Researcher: The target is an NlpC/P60 domain-containing protein from Pseudomonadota: MDIPYRYGGNTPKGGFDCSGLIVYVYNKAAGIKLPRTIQLMSTKGRSIEGQPPAPGDLVFFNTTGEKYSHAGIYVGQGRFVHAPSAGGTVRLDYITSPYWAAKFTEARRITP

The starting minibinder is: QESDEELAIKFLKVFAKLELENAKKDPEAYKKSKDIRILVSYLEKFLEAVEKGDRKAAKKYIKAFEKFEKKLQ

In silico complex, binder last:
Amino acid sequence: MDIPYRYGGNTPKGGFDCSGLIVYVYNKAAGIKLPRTIQLMSTKGRSIEGQPPAPGDLVFFNTTGEKYSHAGIYVGQGRFVHAPSAGGTVRLDYITSPYWAAKFTEARRITP
Amino acid sequence: QESDEELAIKFLKVFAKLELENAKKDPEAYKKSKDIRILVSYLEKFLEAVEKGDRKAAKKYIKAFEKFEKKLQ
Repeated sequence: MDIPYRYGGNTPKGGFDCSGLIVYVYNKAAGIKLPRTIQLMSTKGRSIEGQPPAPGDLVFFNTTGEKYSHAGIYVGQGRFVHAPSAGGTVRLDYITSPYWAAKFTEARRITP
Repeated sequence: QESDEELAIKFLKVFAKLELENAKKDPEAYKKSKDIRILVSYLEKFLEAVEKGDRKAAKKYIKAFEKFEKKLQ
């Protein structure tokens, strides 16, 4: 059961899409500016090539049939922060959950 | 160089602040749902622990938040 206050439009200035959230959180947490789109984000940093992710890694998923159609920020212990739909809900989900594990594309490390 | 745990806490701090700000924007949901109030309490305690530098407490409260949220699914 989802928490009711997370439904639609519950962000500081209107809805986040998934990349907008990543730009916001990454800037606030680490002071790093990322490109605005998932497609450009997918070209940044380096692939971790199946190694376990570390906090700060971007995690990419296939939610639409396109390999890089959704993304979030890994925060340790299997967890990632993301906005799962347009309209700005913010969630903490698990890469290891059946839904997200089945859709996983790759993780990329932005920090050196 | 930051450790993985310190970097994780930085990202989780921003997440917790966003969740608390969103909860304040819907005070009727907060009033009606004990579950929302419990989740909010864990996030507030997490942030307090982070501000005090109490990493043990911070880990405890974010874990409690996650366990409670999972139970609601």

How does it sit?

Modeller: Binder helix 1 lies across a largely hydrophobic surface. Its Phe11 meets target Val25, Tyr26, Ala29, Gly56, Ile73 and Val75, and its Phe15 meets Val81, Val90, Arg91 and Leu92. On helix 4, Glu66 and Glu69 pair with target Arg79 and Arg6. All structures and outcomes here come from computation, not experiment. Each round is compared with the best design so far, the reference.

Researcher: The opening round is L18W/N22Y, in helix 1. Leu18 rests on target Tyr24, and Asn22 on target Asn10. Would one anticipate weaker binding?

Modeller: Yes, weaker binding is anticipated. No reliable pose emerges, so crowding by the larger rings is only a guess.

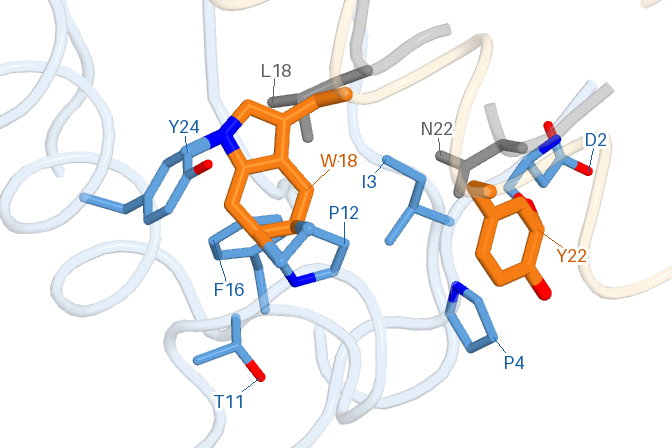
L18W/N22Y near target Pro12, Phe16 and Tyr24, with old side chains gray, new ones orange and target residues blue. Dashes in these pictures mark polar contacts in a single prediction; some don't hold up in repeat predictions, and the text doesn't count them.

Researcher: K10W/N22Y/A23Y also changes helix 1. Lys10 grazes target Ala29, Asn22 meets Asn10, and Ala23 has no lasting contact. Would ordering it give me a better binder?

Modeller: No, a far worse one is predicted. The model cannot place it confidently, and no single substitution can be blamed.

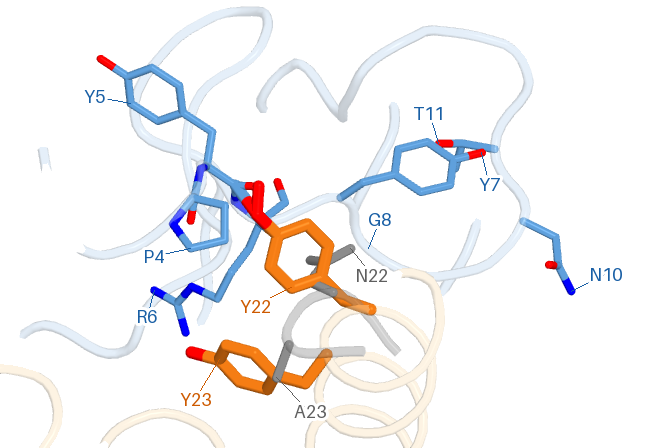
N22Y/A23Y near target Tyr5, Arg6 and Asn10.

Researcher: Binder Ala8 sits against target Pro55. Does binding survive A8L intact?

Modeller: No, it is predicted to weaken greatly, with no dependable pose. Leucine probably needs more room than this spot offers.

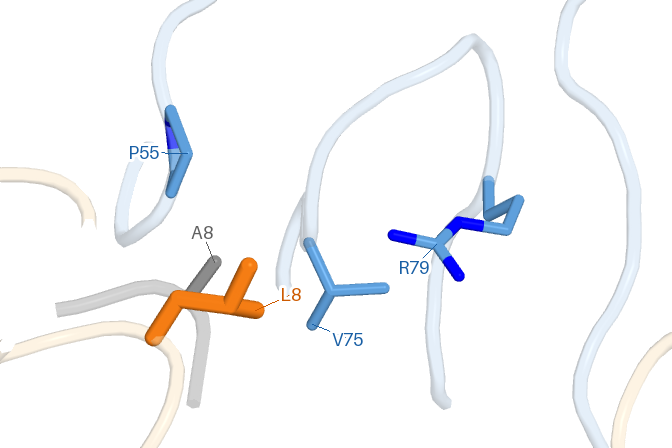
A8L near target Pro55, Val75 and Arg79.

Researcher: Its neighbour Leu7 also touches Pro55. Would you expect L7V to bind less well?

Modeller: No, I would expect better binding, and it becomes the reference. Valine keeps the Pro55 contact while the pose shifts. Perhaps the shorter side chain lets the helix settle more comfortably.

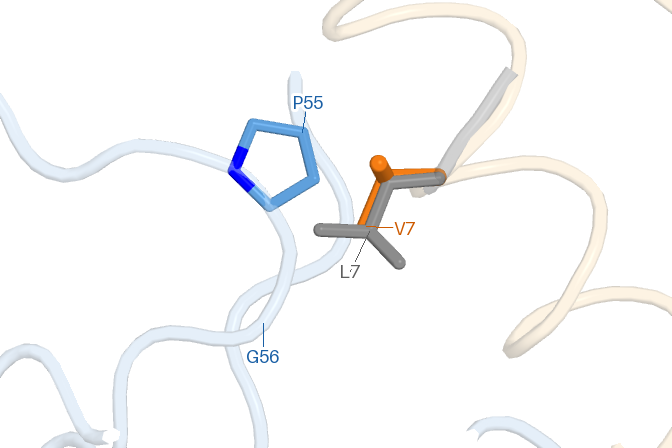
L7V beside target Pro55 and Gly56.

Researcher: Asn22 now lies against target Asp2 and Ile3, while Lys63, in helix 4, brushes Gln77. Is N22Q/K63D an improvement worth ordering?

Modeller: Yes, by prediction, and both carry forward. Gln22 hydrogen-bonds to the backbone of target Gly88, and Asp63 forms a salt bridge with Arg79. Binder Glu66 adds packing on Tyr94, while Phe11 loses Val75. Longer reach at 22 and a negative charge near arginine could each help.

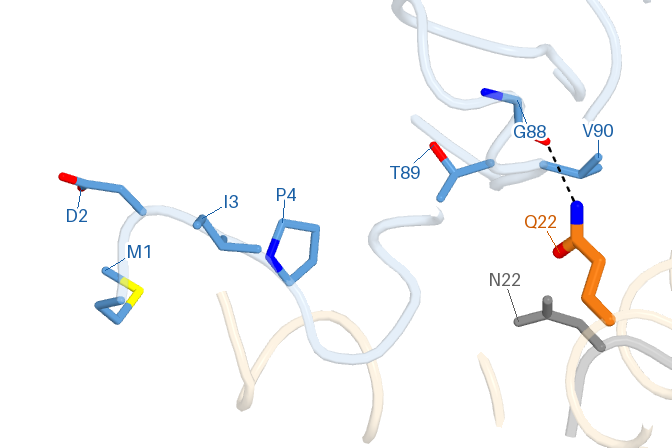
N22Q near target Asp2, Ile3, Gly88 and Val90.

Researcher: Glu69 has its salt bridge to target Arg6. Does binding hold up under E69Q?

Modeller: No, computed binding weakens. Glutamine only skims target Arg91 and Leu92, and the pose moves. Binder Lys25 gains a hydrogen bond to the Pro12 backbone, apparently too little to replace the charge pair.

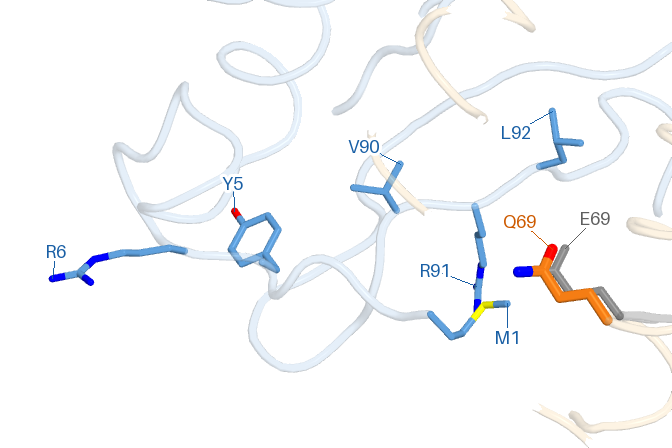
E69Q near target Arg6, Arg91 and Leu92.

Researcher: Consider D26M/E66Y/E69Q. Loop residue Asp26 grazes target Asn10, Glu66 contacts Arg79 and hydrogen-bonds to Tyr94, and Glu69 pairs with Arg6. Is weaker binding anticipated?

Modeller: No, comparable binding, so the reference stays. Met26 makes no steady contact, Tyr66 spreads over target Arg79, Leu92, Asp93 and Tyr94, and Gln69 meets Arg91 and hydrogen-bonds to the Leu92 backbone. Binder Leu12 loses Leu92. The gains may simply offset the losses.

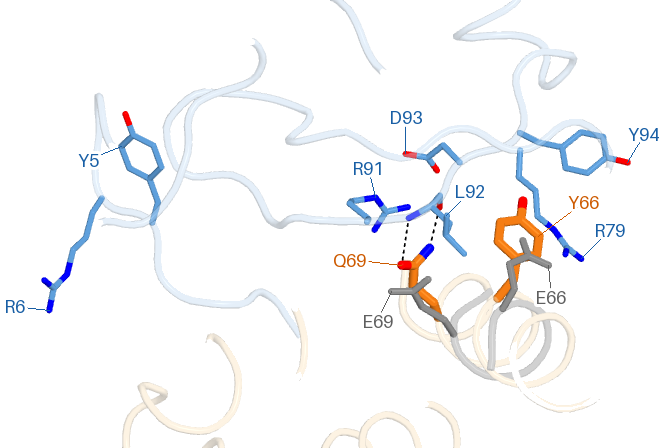
E66Y/E69Q near target Arg6, Arg79, Leu92 and Tyr94.

Researcher: In F11W/L12E/L39M, Phe11 starts in its patch around target Tyr26 and Ile73, Leu12 on Val75 and Leu92, and Leu39, in helix 3, without steady contact. Would ordering this get me a better binder?

Modeller: No, a much worse one is predicted, with no trustworthy pose. An oversized ring or a charge against hydrophobic residues could be responsible.

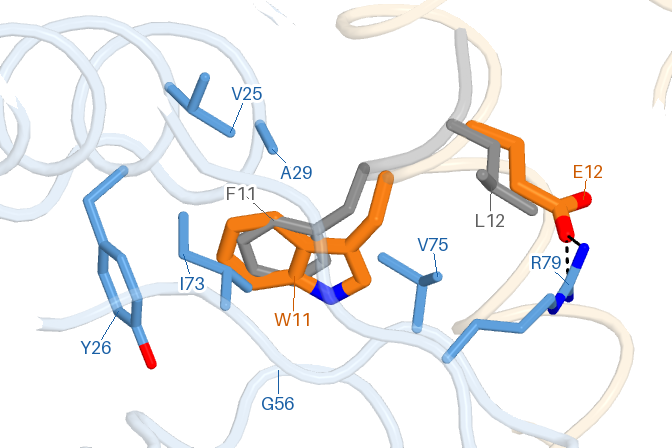
F11W/L12E near target Tyr26, Ile73 and Val75.

Researcher: F11T/L18F/D63Q alters that same Phe11, along with Leu18, now on target Phe16 and Tyr24, and Asp63, paired with Arg79. Does binding survive?

Modeller: No, it falls sharply in the prediction, and the placement is uncertain. Removing both an aromatic anchor and a salt bridge may be too much.

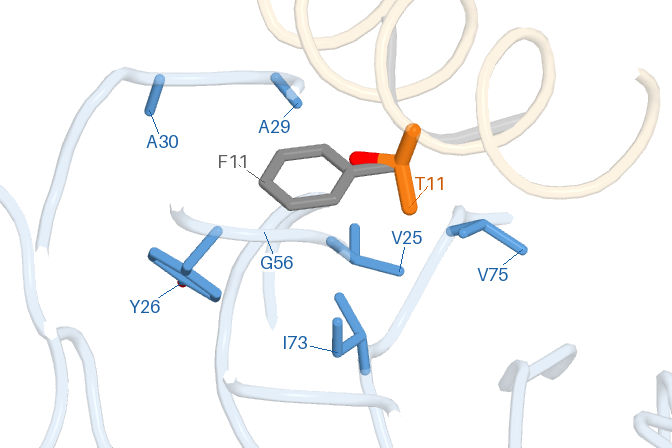
F11T near target Val25, Tyr26 and Ile73.

Researcher: Glu66 packs against target Arg79 and Tyr94, hydrogen-bonding to the latter. Should I anticipate weaker binding from E66A?

Modeller: No, anticipate better binding; this is the new reference. Alanine keeps only Arg79, but binder Glu69 gains a hydrogen bond to the Leu92 backbone, and Gln73 reaches Arg91. Dropping the glutamate may let this end of the binder seat better.

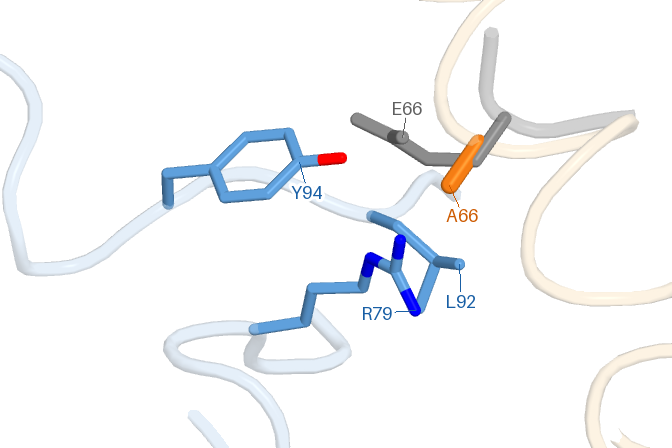
E66A near target Arg79, Leu92 and Tyr94.

Researcher: Glu69 now touches target Arg91 and bonds to the Leu92 backbone. Would ordering E69Q here give me something better?

Modeller: No, an equivalent binder is predicted, so glutamate stays. Glutamine keeps the backbone hydrogen bond. With no Arg6 salt bridge left to lose, the charge seems to matter less.

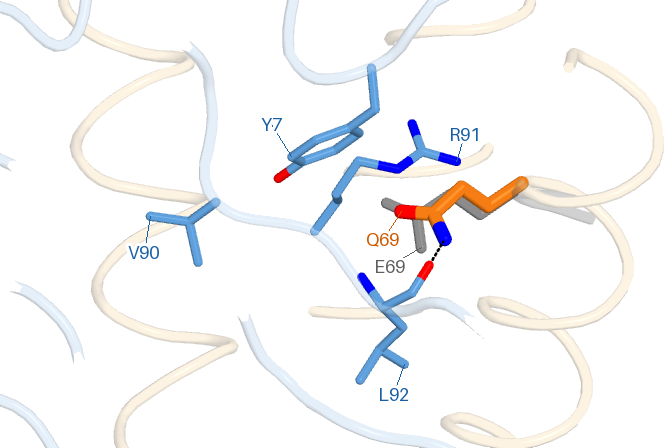
E69Q near target Arg91 and Leu92.

Researcher: Ala8 still rests on target Pro55. Does binding come through A8V intact?

Modeller: No, modelled binding weakens. Valine still touches Pro55, and binder Lys10 gains packing on Ala29. Together with leucine's result, this suggests limited space at position 8.

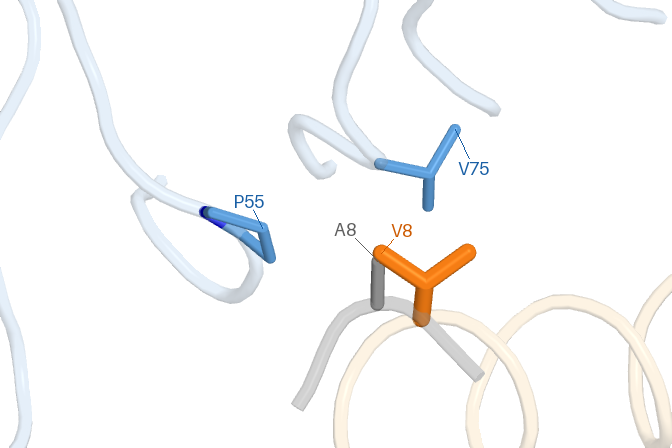
A8V beside target Pro55 and Val75.

Researcher: F11Y/E21S/A66S changes Phe11 in its hydrophobic patch, Glu21, which has no stable contact, and Ala66, on target Arg79. Would you anticipate a loss?

Modeller: Yes, weaker binding is anticipated. Tyr11 loses target Val25, and Ser21 stays uninvolved. Ser66 hydrogen-bonds to Arg79 and Tyr94, and binder Ile62 reaches Leu92, but the contacts Glu69 and Gln73 gained with E66A vanish. Either new hydroxyl at the interface could be the cost.

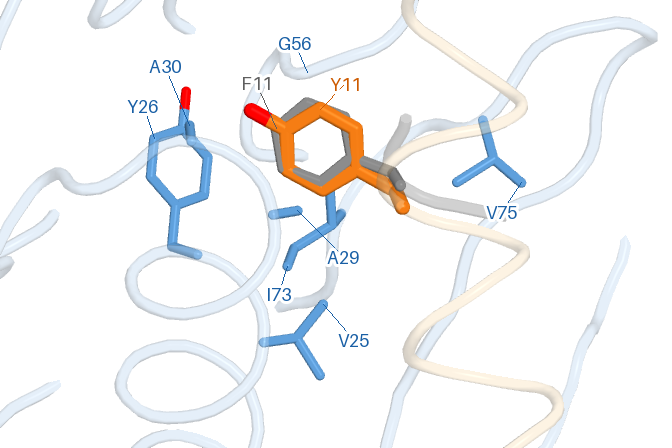
F11Y near target Val25, Tyr26 and Ile73.

Researcher: Phe11 covers target Val25, Tyr26, Ala29, Gly56 and Ile73. Would F11Q alone be a better binder to order?

Modeller: No, it is predicted to be far worse. Glutamine retains only Val25, though binder Ala66 picks up Tyr94. A flexible polar chain probably cannot replace the ring's broad hydrophobic packing.

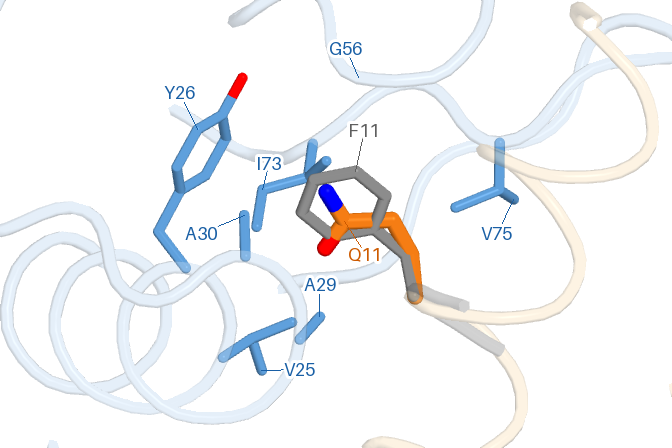
F11Q near target Val25, Tyr26, Ala29 and Ile73.

Researcher: Lys10 grazes target Ala29, and Ala66 meets Arg79. Does binding withstand K10W/A66I?

Modeller: No, computed binding drops steeply. Trp10 reaches target Ala30, and Ile66 covers Arg79, Leu92 and Tyr94. The pose shifts: binder Leu18 gains Pro12, but Phe65 and Glu69 lose Leu92, and Gln73 loses Arg91. Added bulk may displace the binder, though Tyr66 was tolerated in another combination, and Trp10 appeared in an earlier steep drop.

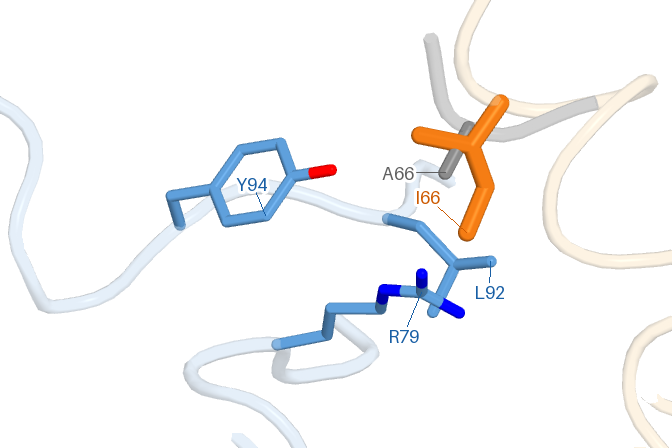
A66I near target Arg79, Leu92 and Tyr94.

Researcher: Leu18 lies on target Phe16 and Tyr24. Is L18F expected to bind less well?

Modeller: No, comparable binding is expected, and leucine stays. Phenylalanine keeps both partners and adds Val90, so there seems to be room for a ring but no reward.

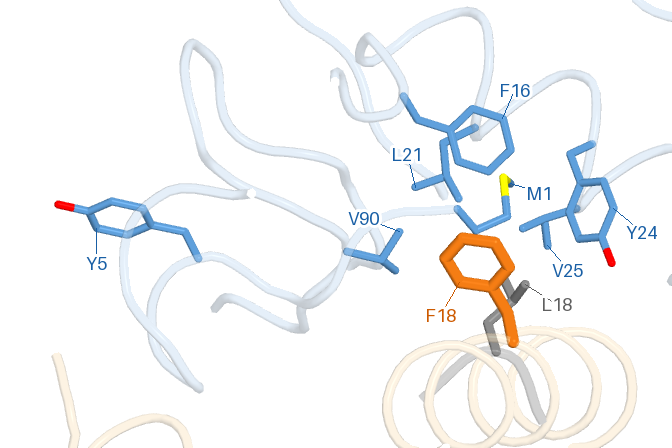
L18F near target Phe16, Tyr24 and Val90.

Researcher: Lys25, in helix 1, has no persistent contact, and Lys70, in helix 4, leans on target Tyr94. Would ordering K25V/K70Q gain me anything?

Modeller: No, predicted binding is equivalent, and neither is kept. Val25 remains uninvolved. In a shifted pose, Gln70 keeps Tyr94 and hydrogen-bonds to Asp93 and the Leu92 backbone. The contacts don't explain why this brings no gain.

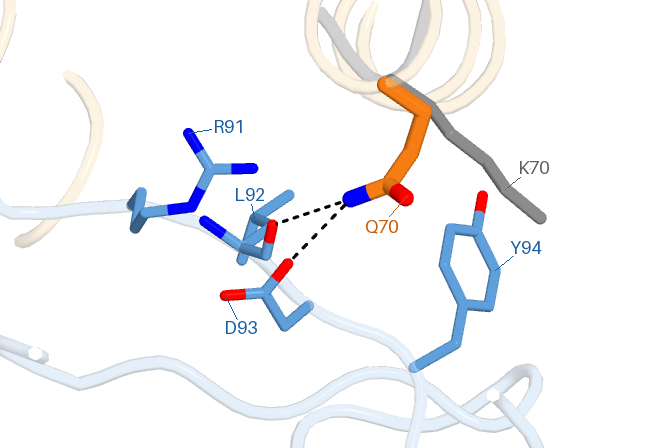
K70Q near target Leu92, Asp93 and Tyr94.

Researcher: Val7 and Ala8 touch target Pro55, while Val14 meets Tyr24, Val25, Lys28 and Ala29. Does binding survive V7D/A8N/V14S?

Modeller: No, it is predicted to weaken greatly, with no credible pose. Making all three polar probably strips helix 1 of hydrophobic packing.

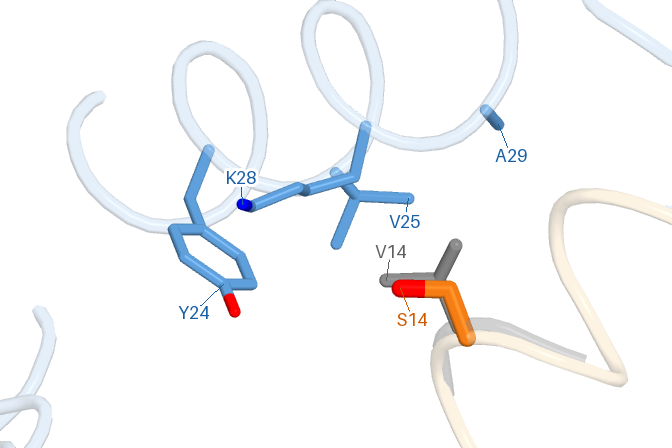
V14S, laid onto the earlier design's pose, near target Tyr24, Val25, Lys28 and Ala29.

Researcher: For A8S/E19A/K70Q, Ala8 starts on target Pro55, Glu19 just brushes Val90 and Arg91, and Lys70 lies on Tyr94. Would one anticipate weaker binding?

Modeller: No, one would anticipate better binding, and all three are kept. Ser8 stays on Pro55 and hydrogen-bonds to the Val75 backbone, Ala19 grazes Val90, and Gln70 repeats its earlier contacts. As the pose shifts, binder Ile62 gains Leu92, Glu69 forms a salt bridge with Arg91, and Leu18 loses Phe16. Serine plausibly adds a bond with little bulk, but no substitution is isolated.

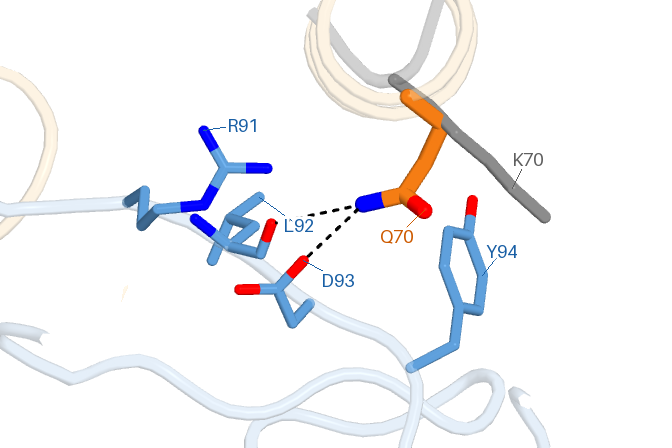
K70Q near target Arg91, Leu92, Asp93 and Tyr94.

Researcher: Which design is best overall?

Modeller: That one, carrying L7V/A8S/E19A/N22Q/K63D/E66A/K70Q. It has a confidently modelled interface and is predicted to bind far better than the start.

Its sequence is: QESDEEVSIKFLKVFAKLALEQAKKDPEAYKKSKDIRILVSYLEKFLEAVEKGDRKAAKKYIDAFAKFEQKLQ

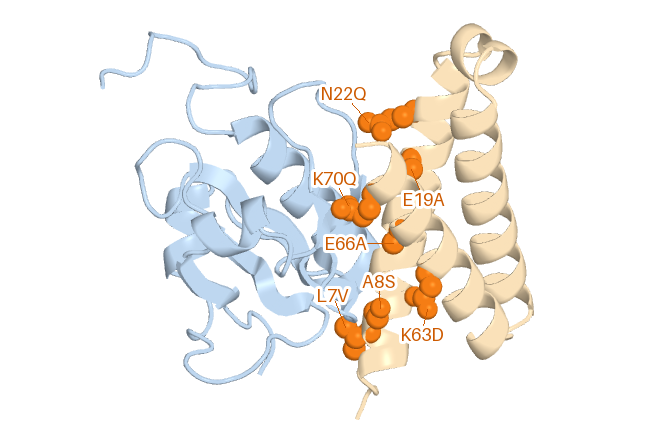
The whole final complex, with the target pale blue, the binder pale orange and side chains that differ from the start as orange spheres.

Researcher: What does this target want from a binder?

Modeller: The predictions favor a hydrophobic face on helix 1, with phenylalanine at 11 against target Tyr26, Ala29, Gly56 and Ile73. Binder Leu12, Val14 and Phe15 extend that face, though none is tested alone. Beside target Pro55, they favor valine at 7 and alanine or serine at 8. Position 18 accepts leucine or phenylalanine.

On helix 4, they favor alanine over glutamate at 66, and glutamate at 69, whose charge seems to count when it has an arginine partner. Asp63 pairing with target Arg79, and Gln22 and Gln70 bonding to the backbone at Val90 and Leu92, have support only in combinations.

They argue against larger hydrophobic residues at 8, polar replacements for Phe11 and, less certainly, tryptophan at 10 or several polar substitutions along the hydrophobic face. Extra contacts alone do not ensure better predicted binding.